The starting design is an antibody Fv set against a thioesterase from Kordiimonadales.

Target sequence: MVARRATPEMVAVAAPPEGFVPILSNSSFAWENGPIFEKAGPVPMRGFRVAERHINAGGVCHGGMMMTFADILLAHAVMTVADPPFVTARLTTDFIDAARLGDWVEGEAECGGEADGLVAVSAKITANGRLVASASALFKLLRRR

Starting design: VH: DVQLQESGPGLVKPSQSLSLTCSVTGYSIETGYTLNWIRQFPGNKLEWMGYIKESGVTLYNPSLKNRVSITRDTSKNQFFLKLNSVTAEDTARYYCTRSEDSLAYWGQGTLVTVSA VL: DIVMTQSQKFMSTSVGDRVSITCKASQNKFFLVAWYQQKPGQSPKLLIYSSSNRHTGVPDRFTGSGSGTDFTLTINNMKSEDLADYFCQQRHRGFFTFGAGTKLELK

A model of the two together, with the target as the first chain:
Amino acid sequence: MVARRATPEMVAVAAPPEGFVPILSNSSFAWENGPIFEKAGPVPMRGFRVAERHINAGGVCHGGMMMTFADILLAHAVMTVADPPFVTARLTTDFIDAARLGDWVEGEAECGGEADGLVAVSAKITANGRLVASASALFKLLRRR
Amino acid sequence: DVQLQESGPGLVKPSQSLSLTCSVTGYSIETGYTLNWIRQFPGNKLEWMGYIKESGVTLYNPSLKNRVSITRDTSKNQFFLKLNSVTAEDTARYYCTRSEDSLAYWGQGTLVTVSA
Amino acid sequence: DIVMTQSQKFMSTSVGDRVSITCKASQNKFFLVAWYQQKPGQSPKLLIYSSSNRHTGVPDRFTGSGSGTDFTLTINNMKSEDLADYFCQQRHRGFFTFGAGTKLELK
Repeated sequence: MVARRATPEMVAVAAPPEGFVPILSNSSFAWENGPIFEKAGPVPMRGFRVAERHINAGGVCHGGMMMTFADILLAHAVMTVADPPFVTARLTTDFIDAARLGDWVEGEAECGGEADGLVAVSAKITANGRLVASASALFKLLRRR
Repeated sequence: DVQLQESGPGLVKPSQSLSLTCSVTGYSIETGYTLNWIRQFPGNKLEWMGYIKESGVTLYNPSLKNRVSITRDTSKNQFFLKLNSVTAEDTARYYCTRSEDSLAYWGQGTLVTVSA
Repeated sequence: DIVMTQSQKFMSTSVGDRVSITCKASQNKFFLVAWYQQKPGQSPKLLIYSSSNRHTGVPDRFTGSGSGTDFTLTINNMKSEDLADYFCQQRHRGFFTFGAGTKLELK
């Protein structure tokens, strides 16, 4: 397990809005697609700056990156009611508009409920304040081994 | 073994600040988990005061009206509670805890009395 | 504000009994409730998390159940070491809220 935190230089390049701090990246996948940021408060919020490495062949943020971000954001919502370990059981993303190079993408998430160890979560995701995606997920709570 | 131990003055005068330290052993506090301060009043009522995440992000109980701050020193593996403008109603046993399967890890607690 | 209400402050019981301690949330927000045991002079000890999961080392005579606004901690085959205060707790938007506690006493 390789846990990494964005350097001050990486944070400066990402230029997050006030109140956002980098999260601890617990995987190479999250690290390579980060830095991802969180904001203090009761509302589960995460964000990232669209960079060149996120751009698809059509010149906009890759749908896969948007889904990666949605999964990370929605996991944060689960943490408002439960603790790890848990895993993604289902992720559904509606792509509404494009996020573009240099956009600040952020999302607000909420926990909608739990049954039989499945936690339902949803989020709206904006790029520079413009709605670009909505997502929902089911996370399976795991027992500690 | 993960262990948490509270320390600080047991007596604080009204209008002053209460400052407590939680010393953590068994893991590094910057590598994960959310750390909390919880107090228990005479009569056994428990009140969550706030937390600090491994990222340094904090969340506070709004009932404390901005009197509370939680900070840490990762080089010493410690985190801290500061409660400003205390009154006799802040007399309680103060616990530090770590979130895992809810609040699985608790310190022994330290009694703080607020008295003139 | 979410309030967790344990309507019985005291419960009298005997060794061997089945005991049910209840906790009611003031709003239906799909809570995952935790239960804690506290003996005199000790810190609270986690028994149940996520409404029904026993924490490591907790005897199987302790079970948690409930959903919506109504939650129950059940002790089957009550033992003398189970005499303690019991607290429910929920987490919503990161905020933790505890019930006022139920004290289990011998008849």

All structures here are models, and each gain or loss reflects a computed assessment of the interface, not a measured affinity. Numbering runs sequentially along each chain rather than following an antibody scheme. Binder residues are marked VH or VL, and all others belong to the target.

In CDR-H2, VH Lys53 and VH Ser55 engage Glu38. In CDR-H3, VH Glu100 and VH Asp101 form salt bridges with Arg144. CDR-L3 lies against a target helix and the loop after it, where VL Arg91 hydrogen-bonds to the backbone of Met79 and Ala82 and pairs with Asp83. CDR-L1 and CDR-L2 reach the strands carrying Glu114 and Arg143. This design is the first lead.

## Design 1

VH Thr58 to Ile with VL Arg93 to Gly is predicted to weaken binding greatly. VH Thr58 only grazes Ala40 and Gly41, while VL Arg93 packs against Pro42. Glycine removes that side chain and may loosen CDR-L3, but the variant has no reliable pose in which to check this.

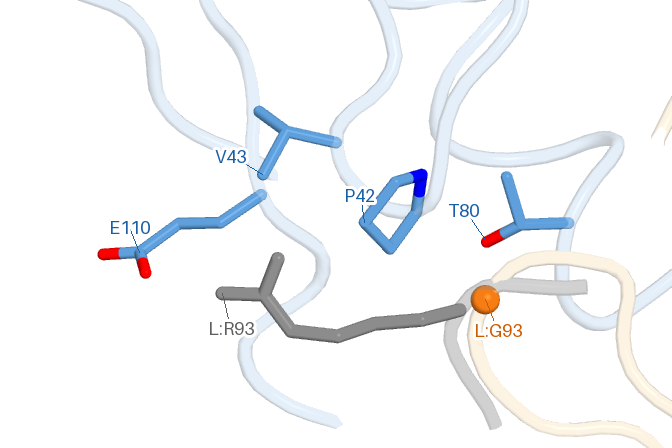
VL Arg93 to Gly near Pro42, Val43 and Thr80, with the old side chain gray, the new one orange and target residues blue. Throughout, dashed lines are the polar contacts of just the one model drawn; the discussion ignores those that don't recur across predictions.

## Design 2

VL Asn53 to Glu and VL Phe95 to Trp give a predicted loss. In CDR-L2, VL Glu53 turns a hydrogen bond with Arg143 into a salt bridge with some packing. In CDR-L3, VL Trp95 rests on Pro42 as phenylalanine does. These contacts look reasonable and do not explain the result.

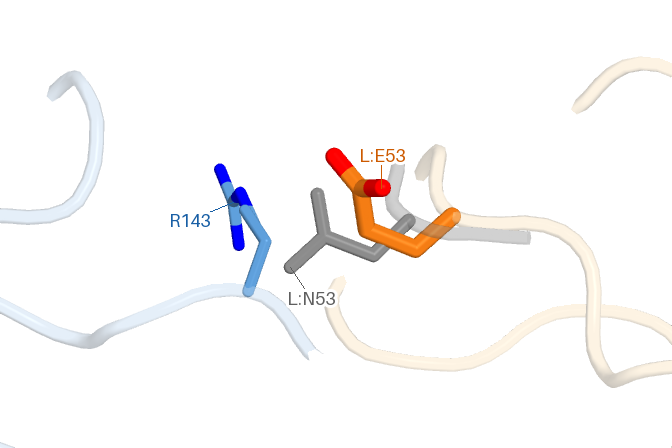
VL Asn53 to Glu beside Arg143.

## Design 3

VH Ser55 to His, alone, brings a large predicted loss. Serine hydrogen-bonds to Glu38, and with histidine the complex cannot be placed with confidence. The ring is probably too bulky for this part of CDR-H2.

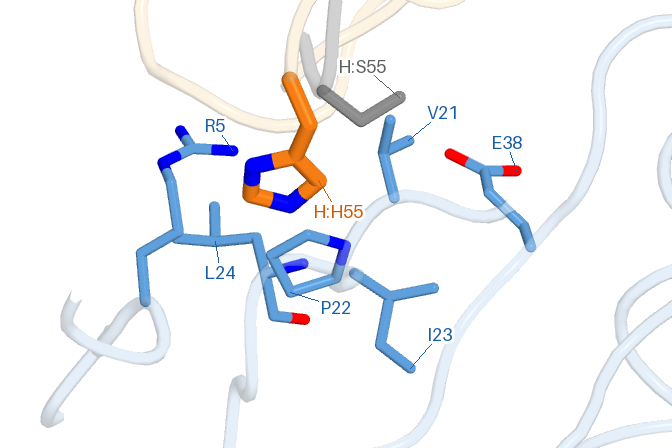
VH Ser55 to His, overlaid on the lead's pose near Arg5, Leu24 and Glu38.

## Design 4

Together, VH Lys53 to Arg, VH Ser99 to Phe and VL Arg93 to Glu are predicted to weaken binding sharply. In the lead, these positions respectively pair with Glu38, brush Asp83 and pack on Pro42. An aromatic ring could be a poor neighbour for the charged Asp83, but no dependable pose emerges and the cause stays open.

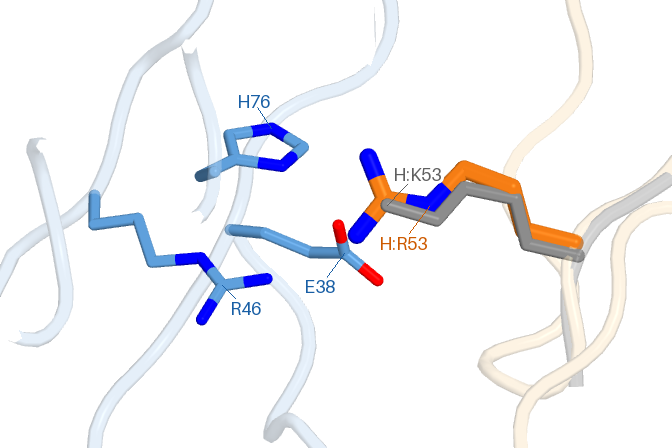
VH Lys53 to Arg, overlaid on the lead's pose near Glu38, Arg46 and His76.

## Design 5

Combining VH Ser102 to Gly with VL Leu32 to Phe yields a predicted loss. VH Gly102 keeps the backbone hydrogen bond to Asp83. VL Phe32 adds Ala82 and Leu141 to leucine's contacts with Val81 and Glu114. However, VL Arg91 loses its bond to Met79 and its packing on Val81, so the larger ring may be crowding it.

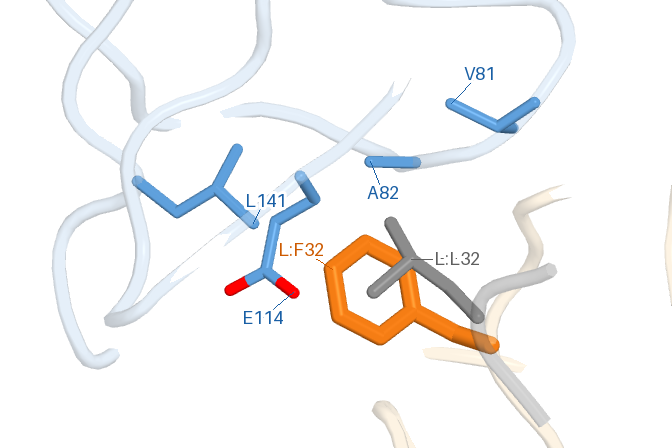
VL Leu32 to Phe among Val81, Ala82, Glu114 and Leu141.

## Design 6

VH Leu59 to Lys, VL Ser50 to Lys and VL Gly94 to Pro produce a large predicted loss. In the lead, VH Leu59 covers Gly41 and Pro42, VL Ser50 skims Leu141, and VL Gly94 bonds to Thr80 backbone to backbone. The lysines would bring charge to nonpolar surfaces, and proline restricts the backbone and lacks an amide hydrogen. With the pose uncertain, any of these could be responsible.

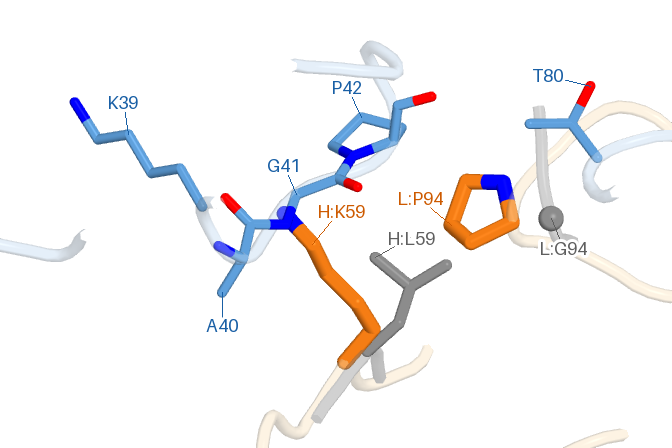
VH Leu59 to Lys and VL Gly94 to Pro, overlaid on the lead's pose near Gly41, Pro42 and Thr80.

## Design 7

VL Asn53 to Trp is predicted to strengthen binding. Asparagine's hydrogen bond to Arg143 gives way to packing along Leu141, Leu142 and Arg143, and neighbouring VL Arg54 gains a backbone hydrogen bond to Arg143. This strand appears to reward a broad ring that covers its nonpolar surface. The design becomes the current lead.

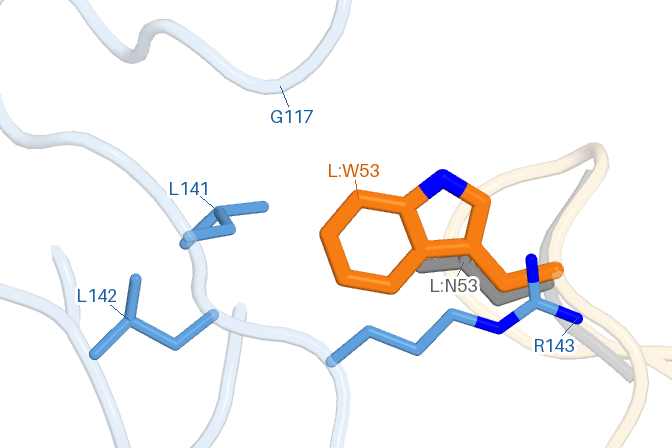
VL Asn53 to Trp beside Leu141, Leu142 and Arg143.

## Design 8

With VL Phe30 to Leu and VL His92 to Thr, predicted binding is essentially unchanged. VL Leu30 packs on Gly113 just as phenylalanine does, and VL Thr92 stays at the fringe of Thr80 and Val81. Neither original ring seems essential, and neither replacement is carried forward.

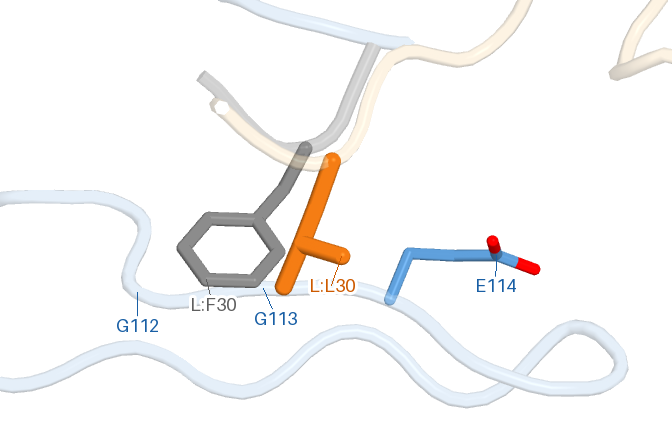
VL Phe30 to Leu near Gly112, Gly113 and Glu114.

## Design 9

VH Glu54 to Arg, VL Tyr49 to Leu and VL Gly94 to Tyr are predicted to weaken binding severely. VH Arg54 stays on Leu24 but gives up the backbone bond to Arg5, and it brings positive charge near that arginine. The framework replacement, VL Leu49, loses a faint contact with Arg143 and Arg144. VL Tyr94 keeps the Thr80 bond and adds packing on Pro42, Met79 and Thr80, yet VL Arg91 lets go of Met79. The added bulk may disturb CDR-L3.

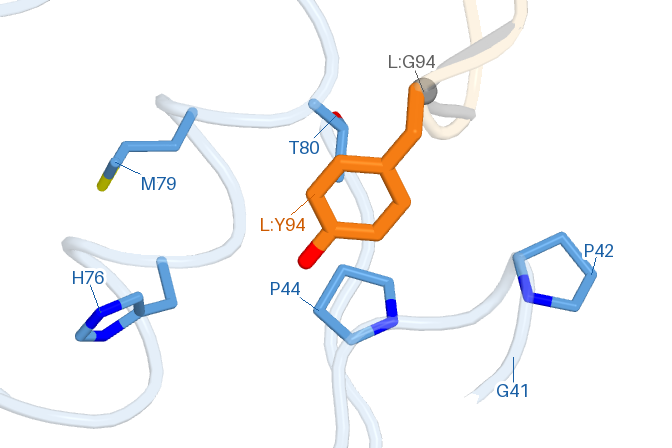
VL Gly94 to Tyr near Pro42, Met79 and Thr80.

## Design 10

VH Ser99 to Asn plus VL Phe31 to Trp gives a predicted gain. In CDR-H3, the longer asparagine hydrogen-bonds to Asp83, which serine scarcely reaches. In CDR-L1, VL Phe31 has no lasting contact, whereas tryptophan lies along Cys111, Gly112, Gly113 and Glu114, and VL Phe30 leaves Gly113. The glycines expose a flat stretch of backbone that plausibly suits a large ring. Either replacement could account for the gain, and both enter the current lead.

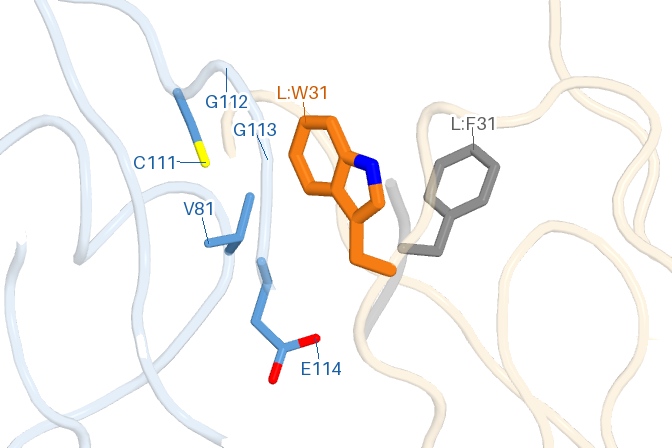
VL Phe31 to Trp by Val81 and the strand from Cys111 to Glu114.

## Design 11

VH Asp101 to Glu and VL Leu32 to Ser are predicted to weaken binding. VH Glu101 still touches Arg144 but loses the salt bridge, suggesting that side-chain length matters as well as charge. VL Ser32 hydrogen-bonds to Glu114 but gives up leucine's packing there and on Val81. Both changes could contribute.

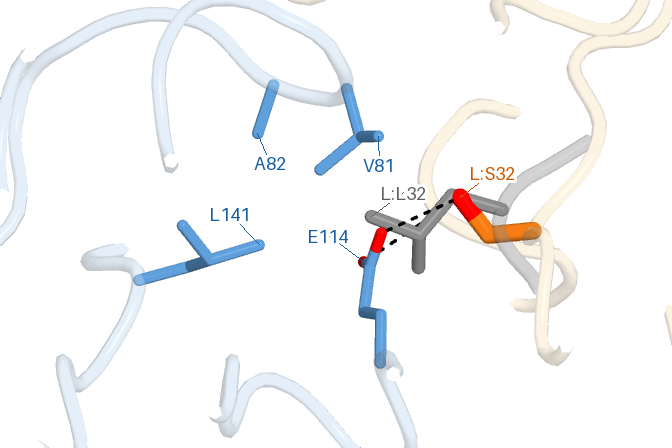
VL Leu32 to Ser near Val81 and Glu114.

## Design 12

VH Lys53 to Arg, VH Ser102 to Asn and VL Phe30 to Val deliver a predicted gain. VH Arg53 keeps the Glu38 salt bridge and extends to pack on His76, although it remains near the like-charged Arg46. VH Asn102 preserves the backbone bond to Asp83, and VL position 30 stays off the target.

The His76 contact is a plausible but unisolated source of the gain. It also suggests that VH Arg53 was not by itself the trouble in Design 4. All three replacements join the current lead.

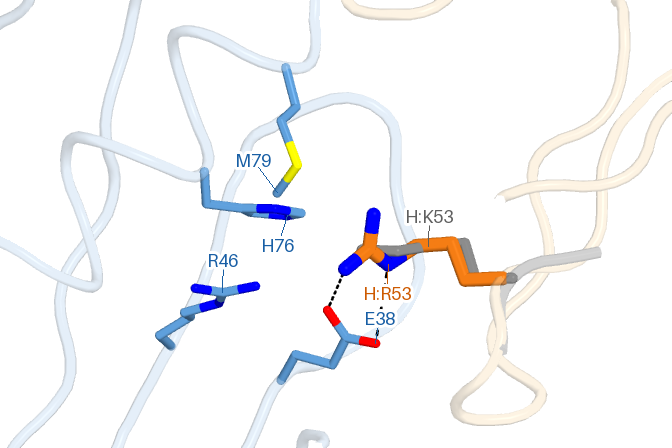
VH Lys53 to Arg among Glu38, Arg46, His76 and Met79.

## Design 13

VH Arg53 to Gln, VL Tyr49 to Leu and VL Gly94 to Ile cause a steep predicted loss. Neutral VH Gln53 hardly reaches Glu38, giving up the salt bridge and the His76 packing. VL Leu49 again sits clear of the target. VL Ile94 keeps the Thr80 bond and packs on Pro42, but VL Arg91 loses its bond to Ala82, and VH Glu30 its bond to Arg5. The two VL positions also changed together in Design 9, so their effects cannot be separated.

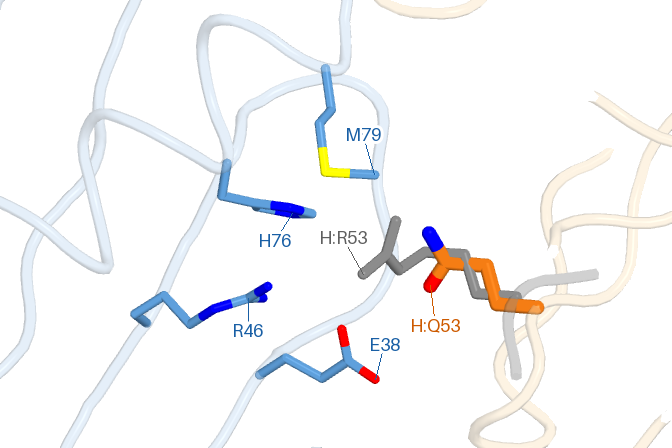
VH Arg53 to Gln near Glu38, Arg46 and His76.

## Design 14

VH Arg53 to Leu, VH Ser55 to Thr and VL Leu32 to Ile are predicted to weaken binding greatly. VH Leu53 has no stable contact, and VH Thr55 packs on Leu24 instead of bonding to Glu38, leaving that carboxylate without either polar partner. VL Ile32 retains Glu114 but loses Val81 and Leu141, and VH Glu30 again releases Arg5. The loss probably reflects several of these changes.

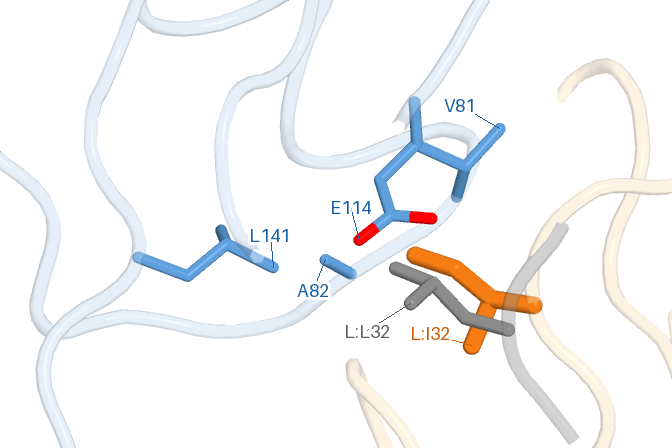
VL Leu32 to Ile near Val81, Glu114 and Leu141.

## What the target favors

Design 12 is the best overall, with a confidently modelled interface and a large predicted gain over the start. It carries VH Arg53, VH Asn99, VH Asn102, VL Val30, VL Trp31 and VL Trp53.

Final design: VH: DVQLQESGPGLVKPSQSLSLTCSVTGYSIETGYTLNWIRQFPGNKLEWMGYIRESGVTLYNPSLKNRVSITRDTSKNQFFLKLNSVTAEDTARYYCTRNEDNLAYWGQGTLVTVSA VL: DIVMTQSQKFMSTSVGDRVSITCKASQNKVWLVAWYQQKPGQSPKLLIYSSSWRHTGVPDRFTGSGSGTDFTLTINNMKSEDLADYFCQQRHRGFFTFGAGTKLELK

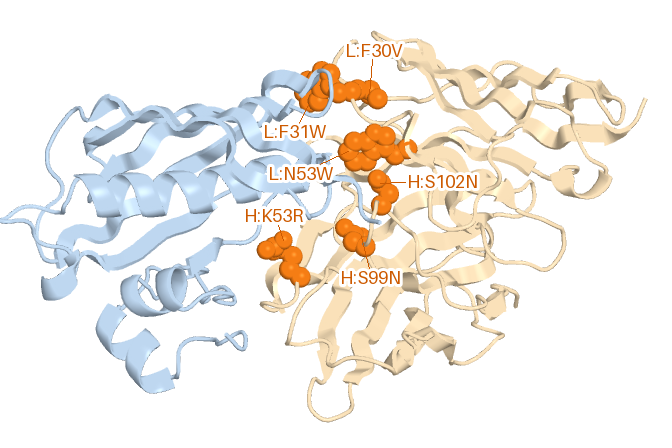
The final complex, with the target pale blue, the binder pale orange and side chains that differ from the start shown as orange spheres.

The predictions favor broad aromatic cover on the target's strands: VL Trp53 over Leu141 to Arg143, and VL Trp31 over Cys111 to Glu114. Between them, leucine at VL position 32 appears to fit Val81 and Leu141, since designs with phenylalanine, serine or isoleucine there all show predicted losses.

The charged sites favor partners of the right reach. Glu38 is served by VH Arg53 and the small VH Ser55, Asp83 by VL Arg91 and VH Asn99, and Arg144 by VH Glu100 and VH Asp101. VH Leu59 and VL Phe95 give Pro42 nonpolar cover.

The models argue against bulk at VH position 55, neutral residues at VH position 53, replacing VL Gly94, and added packing that costs VL Arg91 its backbone hydrogen bonds. Only VL Asn53 to Trp and VH Ser55 to His are tested alone, so the other preferences are inferences from combined replacements.